The surface this binder covered, on a class F sortase from Micrococcaceae, was mostly loops, with a few strands among them. It mixed aromatic and aliphatic side chains with charged ones and stretches of exposed backbone. The binder, a 94-residue miniprotein, laid a long loop across it, with helices alongside.

The target sequence, possibly one domain of the enzyme: MSAPTSLTVAGTAIDMPVVPGGVSAEGVMEIPEAFNRASWYKFGPAPGAAEGTAVIAGHIDTTSDRAPFSALKSLAAGTVIRVGRDGAPPVTYRVVGVEMMAKDKFDSGALFRRSGPHELKLVTCGGRWLDERMDYSDNVIVTAVPA

The starting binder: RYSYGDLLSPGGDGDSVEFVRSLSPEDKEKFAEVVEAAQRVMEDGEEDALIAALRENLGLDEAVIDEVKRINDEENNLAPILAVILKAFAERLR

Structure prediction before any mutation:
Amino acid sequence: MSAPTSLTVAGTAIDMPVVPGGVSAEGVMEIPEAFNRASWYKFGPAPGAAEGTAVIAGHIDTTSDRAPFSALKSLAAGTVIRVGRDGAPPVTYRVVGVEMMAKDKFDSGALFRRSGPHELKLVTCGGRWLDERMDYSDNVIVTAVPA
Amino acid sequence: RYSYGDLLSPGGDGDSVEFVRSLSPEDKEKFAEVVEAAQRVMEDGEEDALIAALRENLGLDEAVIDEVKRINDEENNLAPILAVILKAFAERLR
């Protein structure tokens, strides 16, 4: 398995290192506090795997502005995504869709699957800010397939 | 507003995240210990440590423990293990 090291999404500000992330004490996927780094879910398939979903997540905003993953909600189908890897050639994906999914209706089994057709999922927050939860209402999920 | 790692719950959904955030400090520590043990199963194969953590922190009966063992053996996937853990916490702490 070759861990991802970089992520580039054509036509956007997303051009950043990728680091492995586990699960926090609160049961959520870890993302670095630095807004210019993305997190790969290290307990799932890596980009370039034969099966299952590779999940990479990033911040939608910084303390004072939008972060690069804020561009995910507006990606066009066919957008090229390139993932650099440690000790292996880069892999290329193309966007097939973008969806907003309410966090309280989220199906984690579909997203964190280790079997079935290989896909790349890029994820960030989206929708409305919910004061009562101190969180965004949705996830923005980009699905991409090997180009 | 800022994301602090609340994006995705591999074993649950947004309600699961809110549930964990509502726990007492003591129960949060119990949840964290079990989650850490589950990750070690994925990293090091330490199933016995997860079983011990489940018993110590949740007092779970053997049926739930057997379910966790079956998932680990058959699926090798952290997400469904975390789902069982979340369900067990919700049932015991209502």

All structures and outcomes here were computed, with no affinity measurements behind them. Every mutation was made in the binder, and each variant was built on and compared with the working design, the best one up to that point.

The first variant changed tyrosine 2 to phenylalanine and aspartate 13 to asparagine. These loop residues had rested against the target's Thr63 and Phe106, respectively. By prediction, the pair was likely a wash, and it was not kept. Phe2 only grazed the target's Trp129, while Asn13 stayed on Phe106 and added packing and a backbone hydrogen bond at the target's Asp104. The binder's Phe31 lost its contacts, so gains and losses may have cancelled.

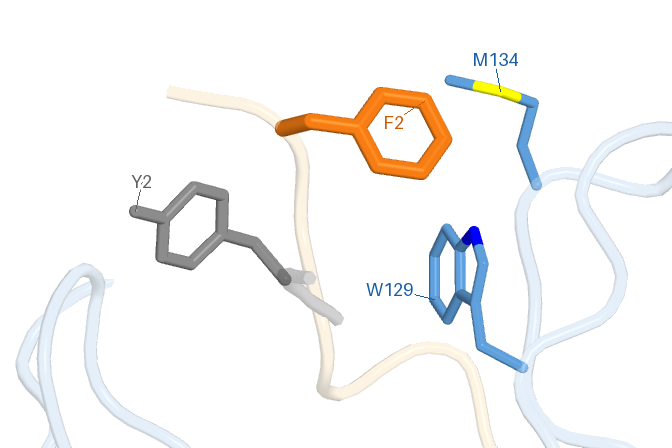
Tyrosine 2 to phenylalanine near the target's Trp129 and Met134, with the old binder laid onto the new pose, the old side chain gray, the new one orange and target residues blue. These views use one predicted model apiece and draw its polar contacts as dashes; the text goes by what most predictions agree on, which may be fewer bonds.

Tyrosine 2 to phenylalanine was then paired with leucine 78 to glutamate. Tyr2 had touched the target's Thr63, and Leu78, in the fifth helix, its Phe43. Predicted recognition of the target was far poorer than in the working design. No reliable pose emerged. Since Phe2 had been tolerated before, suspicion fell on the glutamate, whose charge would be a poor partner for an aromatic face.

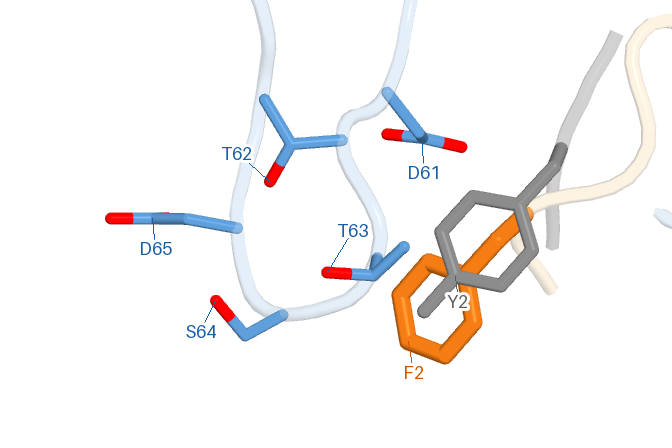
Tyrosine 2 to phenylalanine, with the target's loop from Asp61 to Asp65.

Alanine 79 to valine enlarged a fifth-helix residue that had just brushed the target's Tyr41 and Phe112. The mutation compromised predicted affinity. Val79 packed against the target's Ser108 and Phe112, but the binder lost contacts elsewhere, including Asp13 with the target's Phe106 and the salt bridge from Asp15 to the target's Arg133. The branched side chain may have nudged the binder out of its seat.

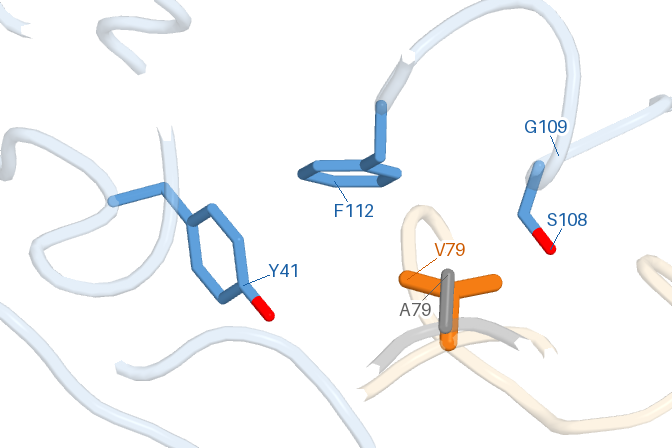
Alanine 79 to valine among the target's Tyr41, Ser108 and Phe112.

Glutamate 18 to lysine came with phenylalanine 31 to glutamate. Glu18, in the first helix, had lain against the target's Arg133, and Phe31, in the second, against its Glu26 and Gly27. The binder's modelled hold on the target was much weaker, and it could not be placed with confidence. Each mutation put a charge near a like charge on the target, so either could have been responsible.

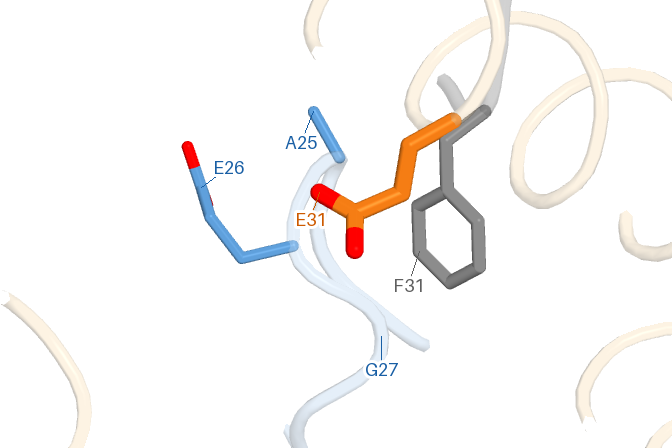
Phenylalanine 31 to glutamate, laid onto the earlier pose beside the target's Ala25, Glu26 and Gly27.

Another variant combined arginine 1 to lysine with leucine 78 to alanine. Arg1 had no lasting contact with the target, whereas Leu78 leaned on its Phe43. The computed call on binding was strongly unfavorable, and there was no dependable pose. The swap at the tip was conservative, so the loss of leucine's nonpolar bulk seemed the likelier cause, though it was not tested alone.

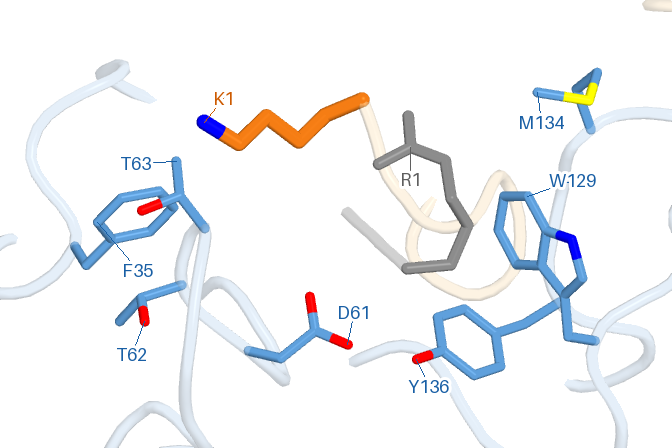
Arginine 1 to lysine, laid onto the earlier pose, with the target's Asp61, Thr63, Trp129 and Met134.

Asparagine 77 to isoleucine altered a loop residue that had hydrogen-bonded to the backbone of the target's Phe112 and packed on its Arg114. In the model, this appeared highly detrimental to binding. Ile77 still reached Arg114, but its hydrocarbon side chain could not make the hydrogen bond, which had probably anchored this loop. Farther off, the binder's Leu7 came away from the target's Ile31, Thr124 and Cys125.

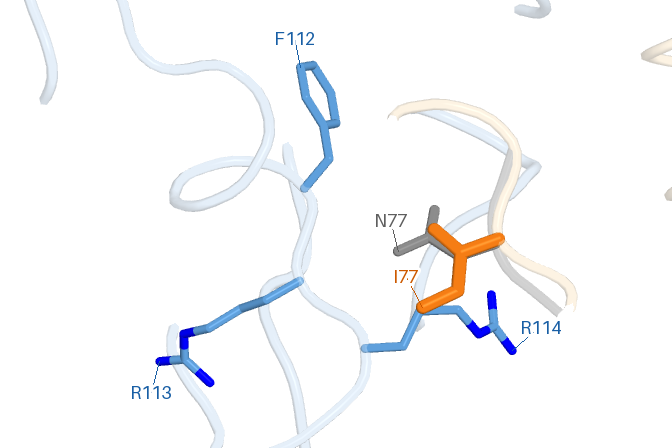
Asparagine 77 to isoleucine beside the target's Phe112, Arg113 and Arg114.

Tyrosine 2 to asparagine and aspartate 13 to asparagine revisited the residues lying on the target's Thr63 and Phe106. The likely result, as computed, was no real change. Asn2 barely reached the target's Asp61, and Asn13 hydrogen-bonded to the backbone of its Asp104. The binder's Leu7 shed the same packing as in the previous variant, this time without penalty, suggesting that neither that packing nor a ring at position 2 was essential.

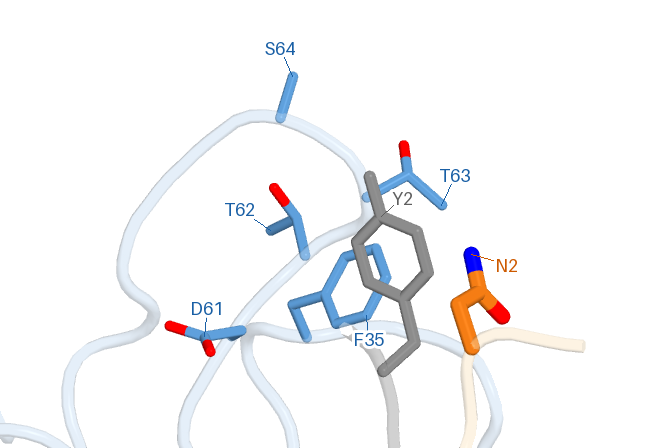
Tyrosine 2 to asparagine near the target's Asp61, Thr62 and Thr63.

Proline 10 to lysine was tried with glutamate 75 to lysine. Pro10, in the long loop, had nestled against the target's Val28, Tyr41 and Phe112, with a backbone hydrogen bond to its Ser108. Glu75, in the fourth helix, had skimmed the target's Arg114. Recognition was predicted to fall far below that of the working design. No trustworthy pose was found. A charge in the nonpolar niche was a plausible cause, but so was a lysine facing Arg114.

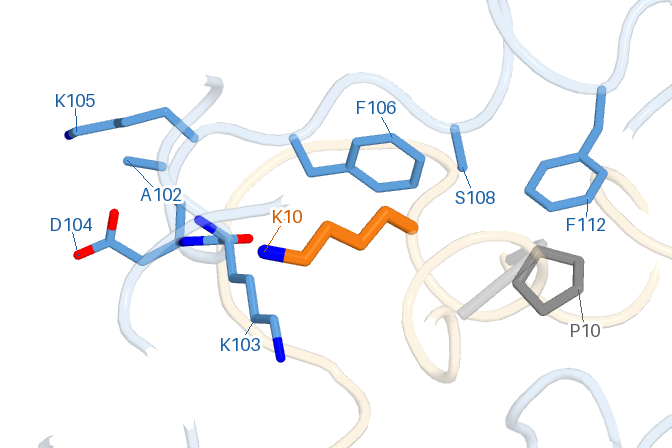
Proline 10 to lysine, laid onto the earlier pose, with the target's Phe106, Ser108 and Phe112.

Leucine 7 to arginine accompanied aspartate 13 to glutamate. Leu7 had packed on the target's Ile31, Thr124 and Cys125 and made a backbone hydrogen bond to its Asn139, while Asp13 touched its Phe106. The mutations spared predicted affinity without raising it, so the starting binder remained the working design. Arg7 formed a salt bridge with the target's Asp135, Glu13 hardly touched Phe106, and nearby backbone hydrogen bonds rearranged. Position 7 seemed able to trade nonpolar contacts for polar ones.

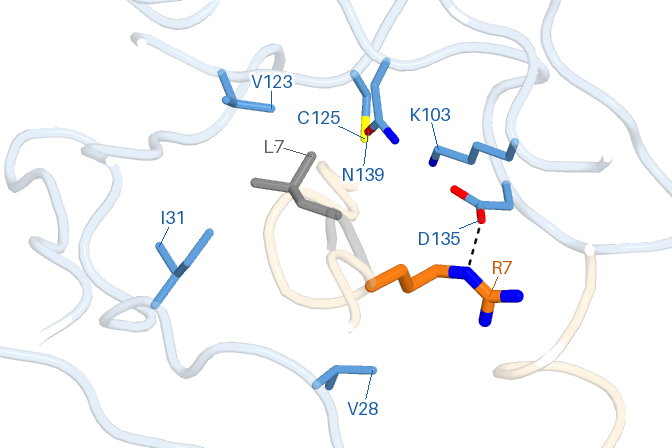
Leucine 7 to arginine among the target's Ile31, Lys103, Cys125 and Asp135.

Aspartate 6 to asparagine was combined with leucine 7 to serine. Asp6 had sat close to the like charge of the target's Asp135, and Leu7 against its Ile31, Thr124 and Cys125. The binder's predicted hold was stronger, and this became the working design. Asn6 packed on Ile31, while Ser7 hydrogen-bonded to the target's Lys103 and Asp135. Relief of charge repulsion and a well-placed hydroxyl could both have helped, and their shares could not be separated.

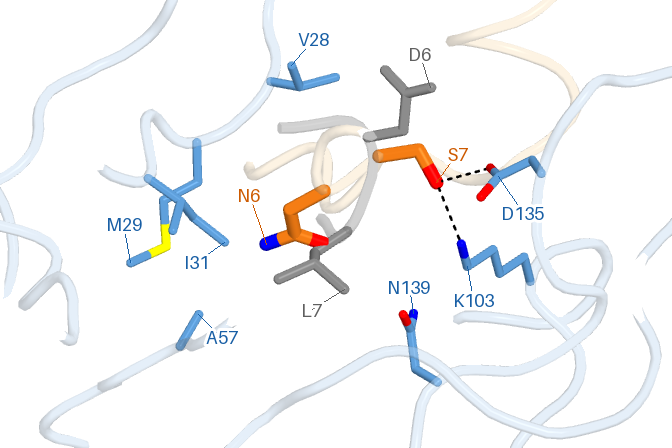
Leucine 7 to serine and aspartate 6 to asparagine, with the target's Ile31, Lys103 and Asp135.

On that background came tyrosine 4 to glutamine and alanine 32 to glycine. Tyr4, in the long loop, had rested on the target's Trp129 and Met134, and Ala32, in the second helix, on its Ala25. The modelled effect on binding was neutral, and neither was kept. Gln4 only brushed the target's His59, and Gly32 scarcely met Ala25. The original contacts were probably peripheral.

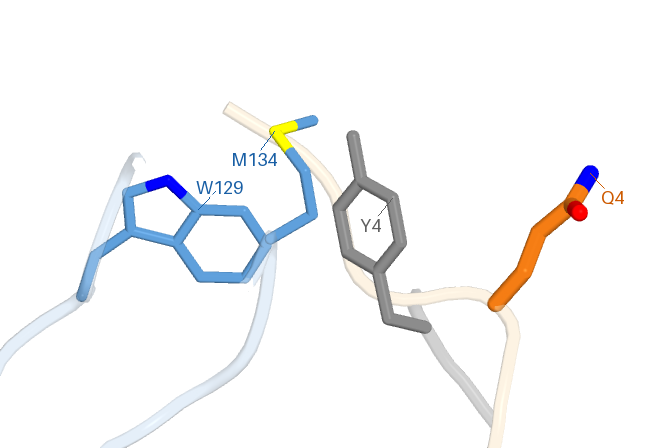
Tyrosine 4 to glutamine near the target's Trp129 and Met134.

Aspartate 15 to glycine and leucine 78 to glycine removed the first helix's salt bridge partner for the target's Arg133 and the side chain lying on its Phe43. The pair appeared severely detrimental to predicted binding. Neither glycine kept steady contact, and the binder's Asn77 lost its hydrogen bond to the target's Phe112. Glycine may also have loosened these helices. Every replacement of Leu78 had now fared very poorly, though always alongside another mutation.

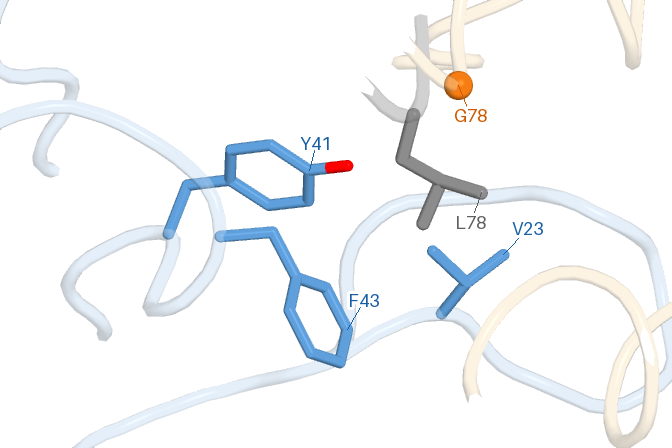
Leucine 78 to glycine opposite the target's Val23, Tyr41 and Phe43.

Glycine 14 to alanine added a methyl group where the first helix made a backbone-to-backbone hydrogen bond with the target's Lys103. It was likely a wash, according to the model, and was not adopted. Ala14 kept that bond, packed on the target's Lys103 and Asp104, and made a backbone hydrogen bond to its Arg133. There seemed to be room for the methyl, but the contacts did not explain why it brought no gain.

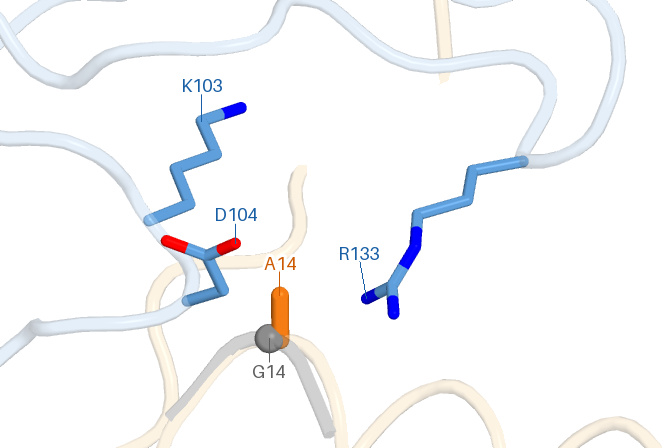
Glycine 14 to alanine beside the target's Lys103, Asp104 and Arg133.

Tyrosine 4 to methionine replaced the ring lying on the target's Trp129 and Met134 with a flexible chain. Computed recognition about equalled that of the working design, which stayed as it was. Met4 made only glancing contact with the target's Glu33 and His59. As with glutamine, giving up the tyrosine's packing seemed to cost little.

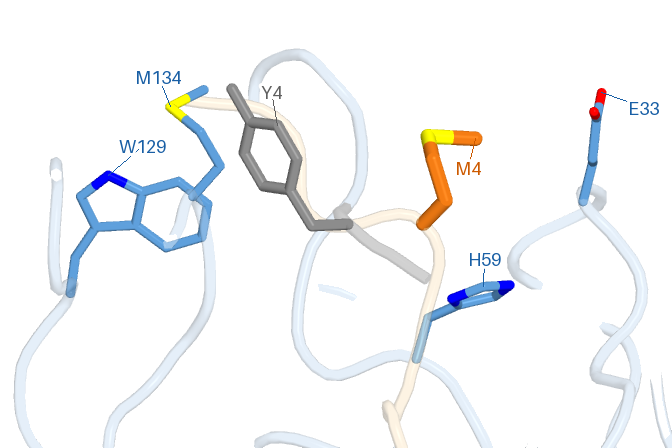
Tyrosine 4 to methionine, with the target's Glu33, His59, Trp129 and Met134.

Proline 10 to valine changed the residue tucked against the target's Val28, Tyr41 and Phe112. The mutation boosted predicted affinity and was carried forward. Val10 kept Tyr41, Phe112 and the backbone bond to Ser108, and exchanged Val28 for the target's Val23 and Met29. It also bonded backbone to backbone with the target's Gly27, as the binder's Ser9 lost its own bond there. Valine probably won by offering a backbone NH, which proline lacks, while staying compact and nonpolar, unlike the earlier lysine.

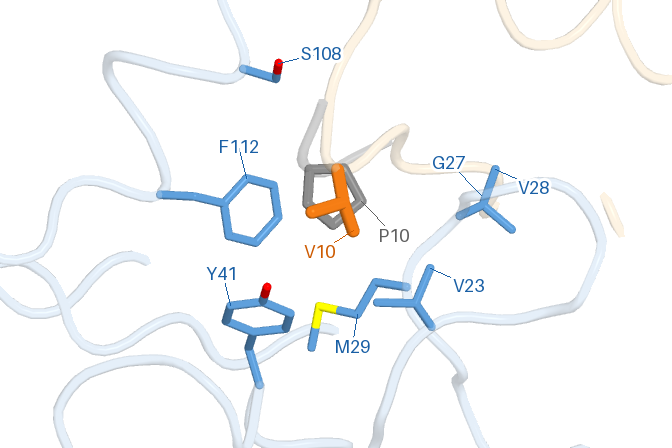
Proline 10 to valine among the target's Val23, Gly27, Met29, Tyr41 and Phe112.

Aspartate 15 to glutamate was paired with glutamate 43 to leucine. Asp15 had formed a salt bridge with the target's Arg133, while Glu43, in the second helix, formed one with its Lys42 and packed on its Phe43. The predicted hold was essentially unchanged, and the mutations were not kept. Leu43 stayed on Phe43, and Glu15 made a backbone hydrogen bond to the target's Asp104 while sitting near its like charge. Neither salt bridge survived, suggesting that neither was indispensable.

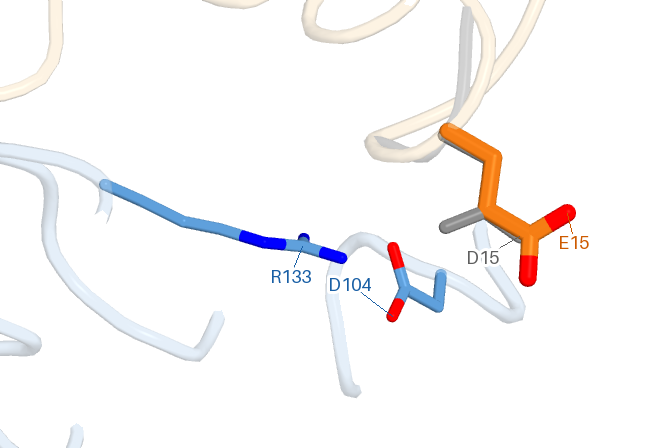
Aspartate 15 to glutamate near the target's Asp104 and Arg133.

The best design overall carried aspartate 6 to asparagine, leucine 7 to serine and proline 10 to valine. It was predicted to bind better than the starting binder, with a confidently modelled interface.

Its sequence: RYSYGNSLSVGGDGDSVEFVRSLSPEDKEKFAEVVEAAQRVMEDGEEDALIAALRENLGLDEAVIDEVKRINDEENNLAPILAVILKAFAERLR

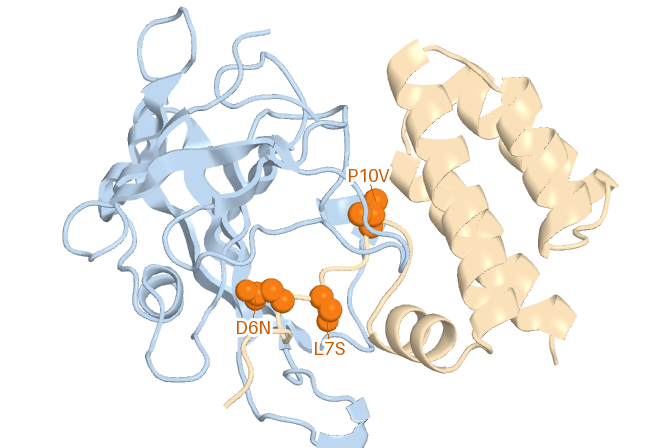
The final complex, with the target pale blue, the binder pale orange and the side chains that differ from the start as orange spheres.

The predictions favored a long loop with polar residues followed by nonpolar ones. At binder positions 6 and 7, that meant neutral asparagine and serine together, hydrogen-bonding around the target's His59, Lys103 and Asp135. At position 10, it meant a compact hydrophobic residue with a free backbone NH, facing the target's Tyr41 and Phe112. Between them the binder's Leu8, never varied, packed against the target's Met29, Phe106, Leu111, Phe112 and Val123.

At the start of the fifth helix, the predictions favored asparagine at 77 to bond with the target's backbone, leucine at 78 to cover its Phe43, and a small alanine at 79. Positions 2, 4, 13, 14, 32 and 43 tolerated the replacements tried. The changes to avoid were losing the hydrogen bond at 77 and adding valine's bulk at 79. On the less certain evidence of paired mutations, the predictions also argued against shrinking or charging 78, putting lysine at 10, and setting like charges against the target's Glu26, Arg114 or Arg133.